The target is an HTH LytTR-type domain-containing protein from Bacillota.

Target sequence: MLHDGNYFQVAPEEIYYFEAVDNKVFLYLEKEVYETKRKLYELEQIFQGTDFFRASKSCIVNLAKVKSLSPAFNGRFEAFMRNGERVMISRQYVSALKEKLGL

Starting minibinder sequence: GNEEYRAAALEKARGFIAEYAARLAARPPSEDRDFLEQFLRDLEKRTRTLAAERDDRQFERLRRLLDARMEMFLEFYGEFLEIEAEKARRQ

Modelled complex:
Amino acid sequence: MLHDGNYFQVAPEEIYYFEAVDNKVFLYLEKEVYETKRKLYELEQIFQGTDFFRASKSCIVNLAKVKSLSPAFNGRFEAFMRNGERVMISRQYVSALKEKLGL
Amino acid sequence: GNEEYRAAALEKARGFIAEYAARLAARPPSEDRDFLEQFLRDLEKRTRTLAAERDDRQFERLRRLLDARMEMFLEFYGEFLEIEAEKARRQ
């Protein structure tokens, strides 16, 4: 169970993705967004060996919440999330994504 | 005040979306243009969510995330124009 500082507990399986903006890290649930005090590199370590994947310098995506993946703009991939959101996998991380998924 | 701040944030996003929708409509059809048009539709959805948010703290979180997405769009749009220009030179 991931605690988000002073706000509430969040079960990891509820998280769709993390996004870093303005030196803050946000976590996205199905419909809500909260802030965590954890940095992306810390979250990457915490969730090592799970479906959480570093999608870019600013994003970690939960692959368990991905409905489909497709090639996208200019060498990127786009993850279509089960809640209707779209998350980009930057060019630098596409090879790692394919390896993780056996593509 | 707070109402003026909220209105300005929403106006910024709506103006951005309208401007770039018009710019994309003027470009030749392409899969890249379709992708960018979809990106703008996602920004519209996020703007509607922002407009409906009554909690000031949550509004500011969503506003920051929306602004970051607009910056991402600008990066993609610049790349799109470069790709179009490169294709035209090879024709």

All structures here are computed, and every effect on binding is a prediction drawn from them rather than a measurement.

## Design 1: Q38L and I83K

Q: What happens when the binder takes Q38L in helix 2 and I83K in helix 3?

A: Predicted binding is reduced relative to the starting design, which stays the baseline. Ile83 rests against target Phe73 and Asn74, whereas lysine only grazes Asn74. Leu38 trades glutamine's packing against target Arg86 for a backbone hydrogen bond, and binder Asp42 loses its salt bridge to that arginine. Uncovering Phe73 is a plausible cost, but either swap could be responsible.

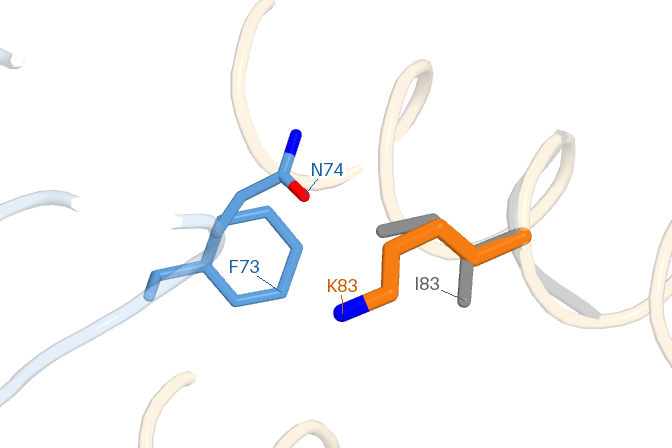
I83K beside target Phe73 and Asn74, with the old side chain in gray, the new one in orange and target residues in blue. Throughout, dashed lines are the polar contacts of just the one model drawn; the description keeps to bonds found in a majority of the models.

## Design 2: R64Y

Q: What does the aromatic swap R64Y do in helix 3?

A: It leaves predicted binding essentially unchanged, so the baseline stays. Arg64 forms a salt bridge with target Asp22. Tyrosine hydrogen-bonds to that residue and also lies against target Val21, Lys24 and Phe26. Elsewhere, binder Arg61 gains contact with target Val33, while binder Leu65 leaves Val21 and the Asp42 salt bridge disappears. The gains and losses may simply cancel.

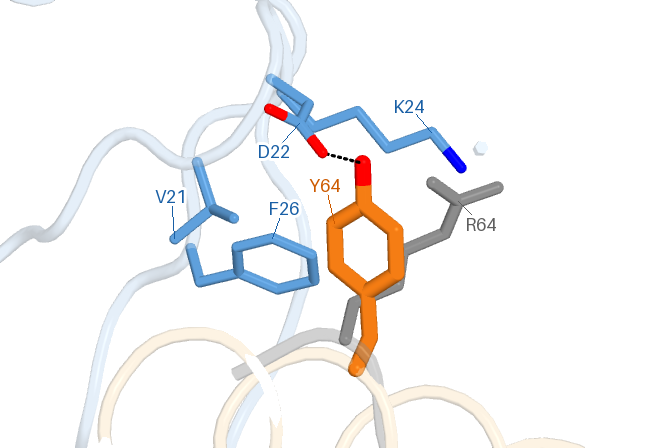
R64Y with target Val21, Asp22, Lys24 and Phe26.

## Design 3: E79N

Q: How does the binder fare with E79N, a shorter, neutral side chain in helix 3?

A: Predicted binding is sharply reduced, and the swap is dropped. Glu79 touches target Phe73, hydrogen-bonds to Asn74 and forms salt bridges with Arg76 and Arg91. Asparagine lacks both its charge and its reach, which probably explains the loss. The variant cannot be placed reliably on the target, however, so its own contacts are unknown.

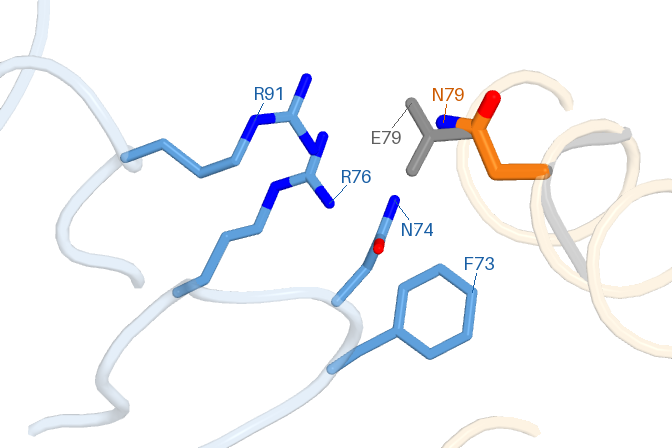
E79N laid onto the baseline's pose, near target Phe73, Asn74, Arg76 and Arg91.

## Design 4: R46G and R57V

Q: What if two arginines go, through R46G in helix 2 and R57V in helix 3?

A: The pair is predicted to impair binding severely and is not kept. Arg46 makes a hydrogen bond to target Tyr17 and a salt bridge to Glu85, neither of which survives with glycine. Glycine also tends to destabilize helices. Position 57 has no lasting target contact before or after, making R46G the likelier cause, though it is not tested alone.

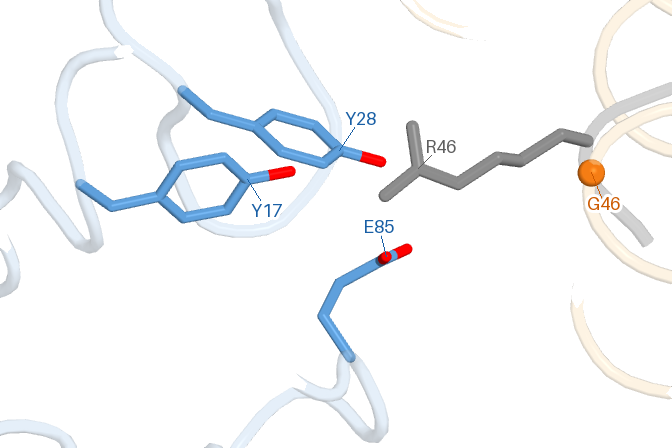
R46G near target Tyr17, Tyr28 and Glu85.

## Design 5: E79Q

Q: What comes of E79Q, which keeps glutamate's length but removes its charge?

A: Predicted binding is greatly reduced, so Glu79 stays. Glutamine still touches target Phe73 and hydrogen-bonds to Arg76, but the salt bridges to Arg76 and Arg91 are gone, along with the hydrogen bond to Asn74. Taken with E79N, this suggests that the target's arginines need a negatively charged partner, and that a similar shape is not enough.

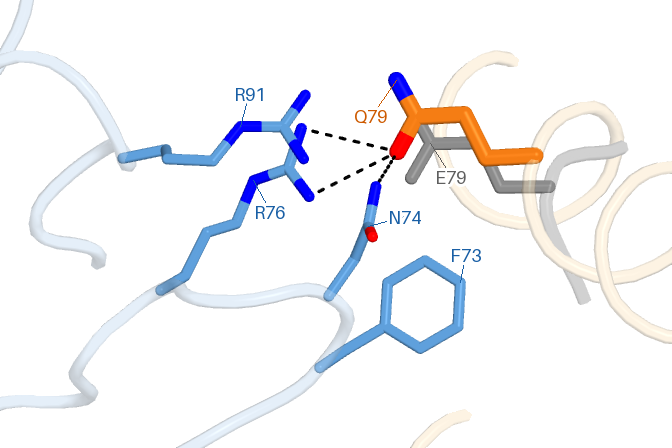
E79Q among target Phe73, Asn74, Arg76 and Arg91.

## Design 6: F76D and I83S

Q: How does helix 3 respond to the small polar residues of F76D and I83S?

A: These swaps are predicted to impair binding, and the baseline holds. Binder Phe76 nestles against target Phe73, Arg76 and Met88. Aspartate keeps the Phe73 contact and forms a salt bridge with Arg76 but misses Met88, while Ser83 lets go of the target. Binder Glu75 and Glu79 also lose their bridges to target Arg76 and Arg91, respectively. The new charge pair apparently cannot repay these losses.

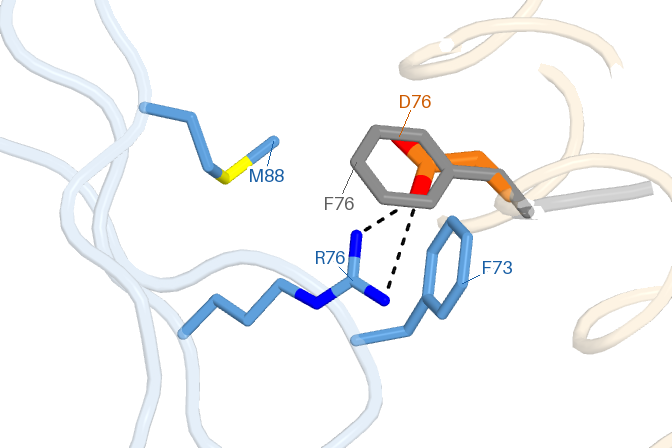
F76D facing target Phe73, Arg76 and Met88.

## Design 7: R57E and F76M

Q: What is the effect of combining R57E and F76M in helix 3?

A: Predicted binding is improved, and both swaps enter the baseline. Met76 keeps phenylalanine's contacts with target Phe73, Arg76 and Met88. Over in helix 2, binder Phe35 now reaches target Ala72 and Glu78, and binder Phe39 meets Met88. A flexible methionine may let these neighbors settle closer. Position 57 still makes no persistent contact, but its charge is reversed, so neither swap can claim the gain alone.

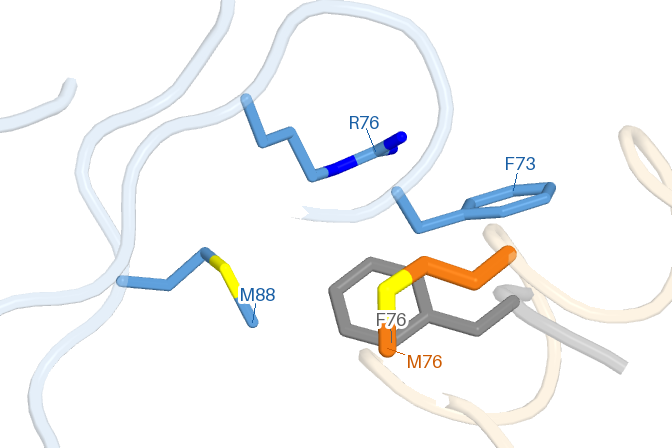
F76M with target Phe73, Arg76 and Met88.

## Design 8: R69L

Q: What follows when R69L puts a hydrophobic residue midway along helix 3?

A: The swap is predicted to impair binding strongly and is discarded. Arg69 hydrogen-bonds to target Tyr17 and pairs with the charge of Glu19. Leucine can do neither and finds no stable partner. Binder Leu65 also loses target Val33, and binder Arg64 ends up near the similarly charged target Lys24. This spot seems to call for a long, polar side chain.

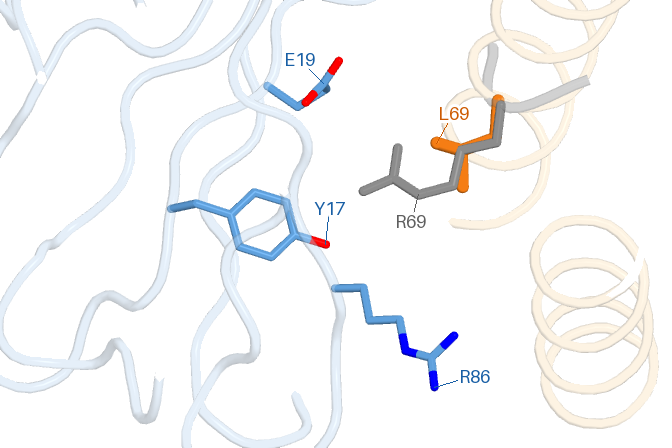
R69L near target Tyr17, Glu19 and Arg86.

## Design 9: R61I

Q: And what of another hydrophobic swap, R61I, earlier in the same helix?

A: This one is predicted to improve binding and joins the baseline. Arg61 leans on target Phe26 and hydrogen-bonds to the backbone of Val33, while isoleucine keeps only the Phe26 contact. Nearby, binder Leu65 shifts its packing from target Glu19 to Val21. A compact nonpolar residue may suit this hydrophobic stretch of strands well enough to outweigh the lost hydrogen bond.

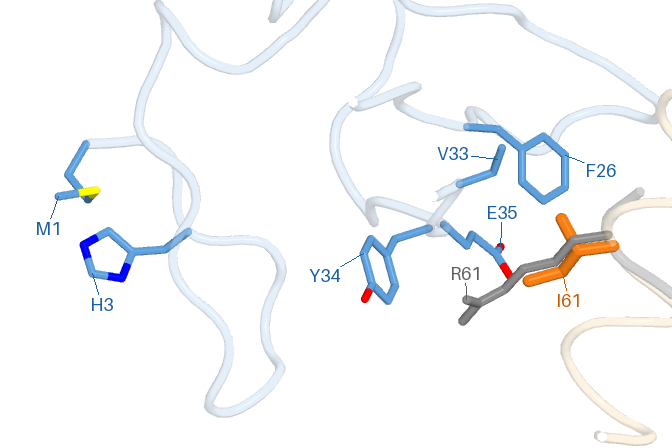
R61I with nearby target residues, including Phe26, Val33 and Tyr34.

## Design 10: M72E

Q: Does it matter if M72E adds a negative charge to helix 3?

A: Predicted binding is about the same, and Met72 is retained. The methionine sits against target Met88, which glutamate only brushes. That contact appears to contribute little, perhaps because other binder residues also cover Met88.

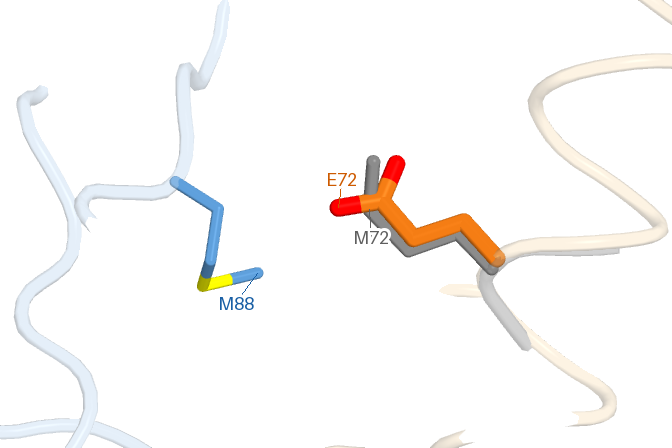
M72E next to target Met88.

## Design 11: R69D and I83N

Q: Where do R69D and I83N, both in helix 3, take the design?

A: Predicted binding is heavily reduced, so neither is carried forward. In the current baseline, Arg69 only skims target Arg86, but aspartate places a negative charge near target Glu19, where repulsion is likely. Asn83 exchanges isoleucine's packing against target Phe73 and Asn74 for a hydrogen bond to Asn74. Either change could contribute, and the loss comes even though binder Asp42 regains its salt bridge to Arg86.

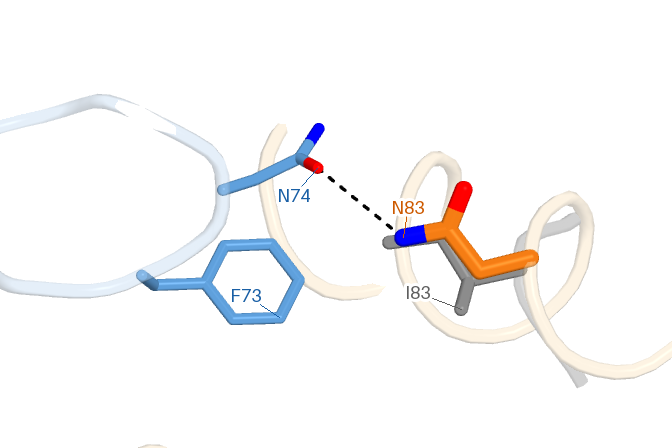
I83N alongside target Phe73 and Asn74.

## Design 12: F35M

Q: What happens when F35M replaces a ring in helix 2 with a flexible chain?

A: There is little change in predicted binding, and Phe35 stays. It contacts target Ala72, Phe73, Glu78 and Met88, of which methionine keeps Ala72 and Phe73. Meanwhile, binder Leu36 comes into contact with Phe73, which may make up the difference.

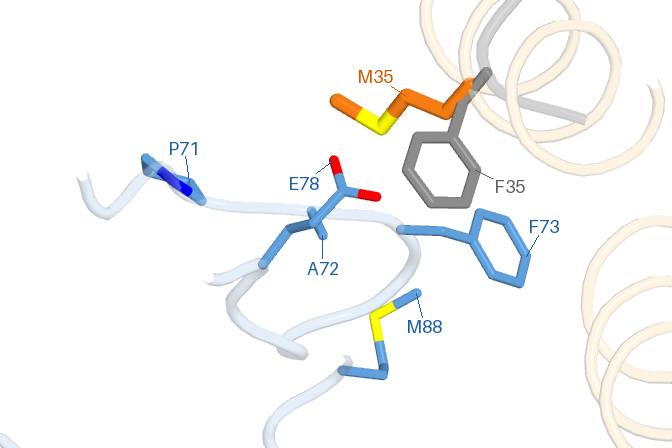
F35M with target Pro71, Ala72, Phe73, Glu78 and Met88.

## Design 13: Q58E and R69K

Q: How do two chemically modest swaps in helix 3, Q58E and R69K, play out?

A: Together they are predicted to impair binding greatly, leaving the baseline as it is. Gln58 hydrogen-bonds to the backbone of target Val33, whereas glutamate, which lacks the amide's donor group, hardly reaches that residue. Lys69 makes only glancing contact with target Glu19 and Arg86, though arginine's own contact with Arg86 is also faint. Every design replacing Arg69 so far fares poorly, hinting that positive charge alone is insufficient, but the lost Gln58 bond could also explain this result.

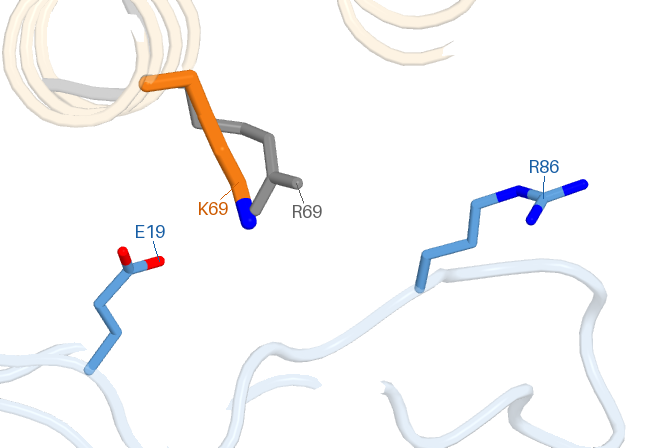
R69K near target Glu19 and Arg86.

## Design 14: M76F

Q: What does M76F, a return to the original helix 3 residue, do on its own?

A: Predicted binding is effectively unchanged, so Met76 remains. Both side chains meet target Phe73, Arg76 and Met88. The contacts that binder Phe35 and Phe39 gain in design 7 vanish, while the salt bridge from binder Asp42 to target Arg86 returns. This cautions against crediting methionine alone for the earlier gain, although the baseline now also carries Ile61.

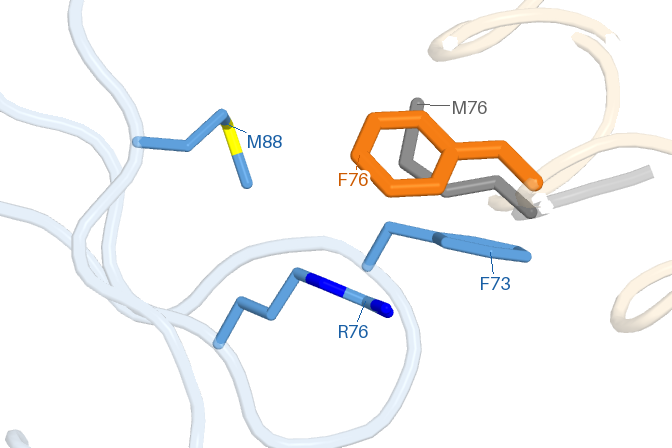
M76F facing target Phe73, Arg76 and Met88.

## Design 15: R64L

Q: How does leucine compare with arginine in the helix 3 swap R64L?

A: The two give similar predicted binding, and Arg64 is kept. Leucine gives up the salt bridge to target Asp22 and the contact with Lys24, settling against Val21 and Phe26 instead. As with tyrosine, nonpolar packing seems able to stand in for the charge pair here.

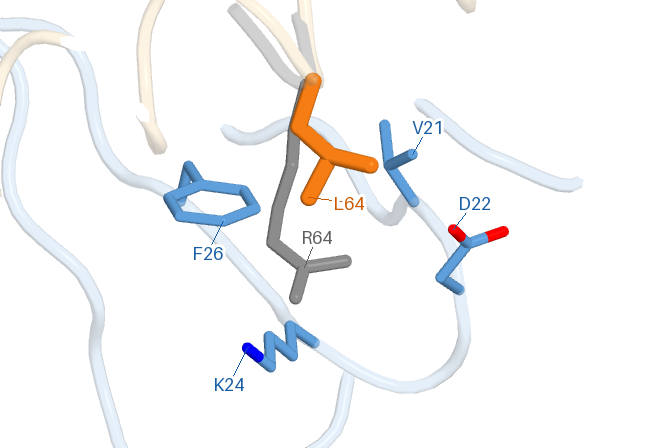
R64L among target Val21, Asp22, Lys24 and Phe26.

## Design 16: E75Y and M76W

Q: What results from placing two large aromatics side by side in helix 3, with E75Y and M76W?

A: Predicted binding is reduced, and both are set aside. Tyr75 loses glutamate's salt bridge to target Arg76 and finds no lasting replacement. Binder Trp76 still touches target Phe73 and Met88 but no longer Arg76, and binder Phe39 parts from Met88. A looser hold on that arginine may be the cost, though the two swaps cannot be separated.

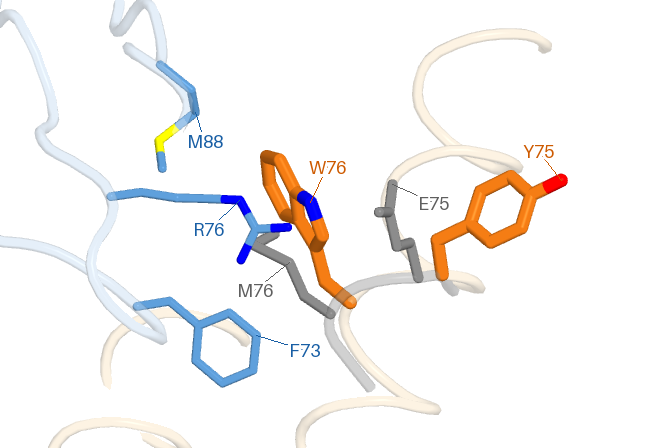
M76W and E75Y with target Phe73, Arg76 and Met88.

## Design 17: L36F

Q: What does a larger hydrophobic residue do in helix 2, with L36F?

A: The swap is predicted to improve binding and becomes part of the baseline. Leu36 has no consistent target contact, but phenylalanine reaches target Phe73, joining the binder residues gathered around that ring. The added aromatic contact appears to outweigh the packing lost between binder Phe35 and target Glu78, and between binder Phe39 and target Met88.

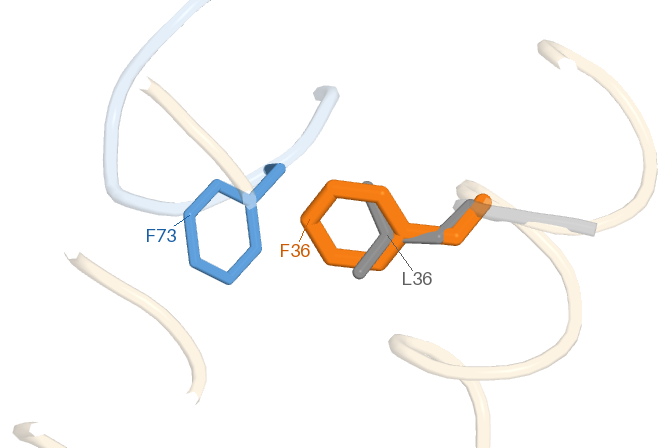
L36F beside target Phe73.

## What the predictions favor

Design 17 is the best overall. It carries L36F, R57E, R61I and F76M, and its predicted binding is greatly improved over the start, with a confidently modelled interface.

Final sequence: GNEEYRAAALEKARGFIAEYAARLAARPPSEDRDFFEQFLRDLEKRTRTLAAERDDEQFEILRRLLDARMEMFLEMYGEFLEIEAEKARRQ

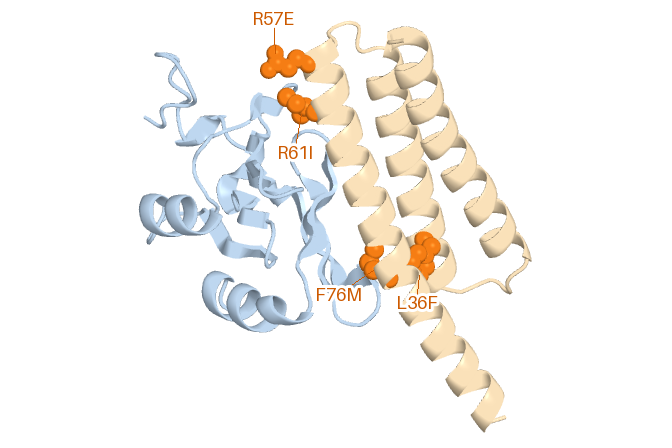
The final complex, with the target in pale blue, the binder in pale orange and side chains that differ from the start as orange spheres.

The predictions favor a largely hydrophobic cradle around target Phe73, built from binder Phe35, Phe36, Met76, Phe80 and Ile83. Methionine and phenylalanine serve about equally at positions 35 and 76, while phenylalanine is preferred over leucine at 36. A second nonpolar patch, at target Val21, Phe26 and Tyr28, is covered by binder Ile61, Leu65 and Ala68. Beside it, binder position 64 accepts arginine, tyrosine or leucine.

The polar positions look less forgiving. The models favor glutamate at binder position 79, facing target Arg76 and Arg91, and arginine at 69, near target Tyr17 and Glu19. Paired swaps also argue, less directly, for keeping binder Arg46 opposite target Glu85 and binder Gln58 at the backbone of target Val33.

The clearest things to avoid are neutralizing binder Glu79 and replacing Arg69. Polar residues at 83, aspartate or tryptophan at 76, and tyrosine at 75 deserve caution too, since each appears only in paired swaps that reduce predicted binding. The favored approach is to preserve the charged anchors and add well-fitting hydrophobic side chains against the target's Phe73 and Phe26.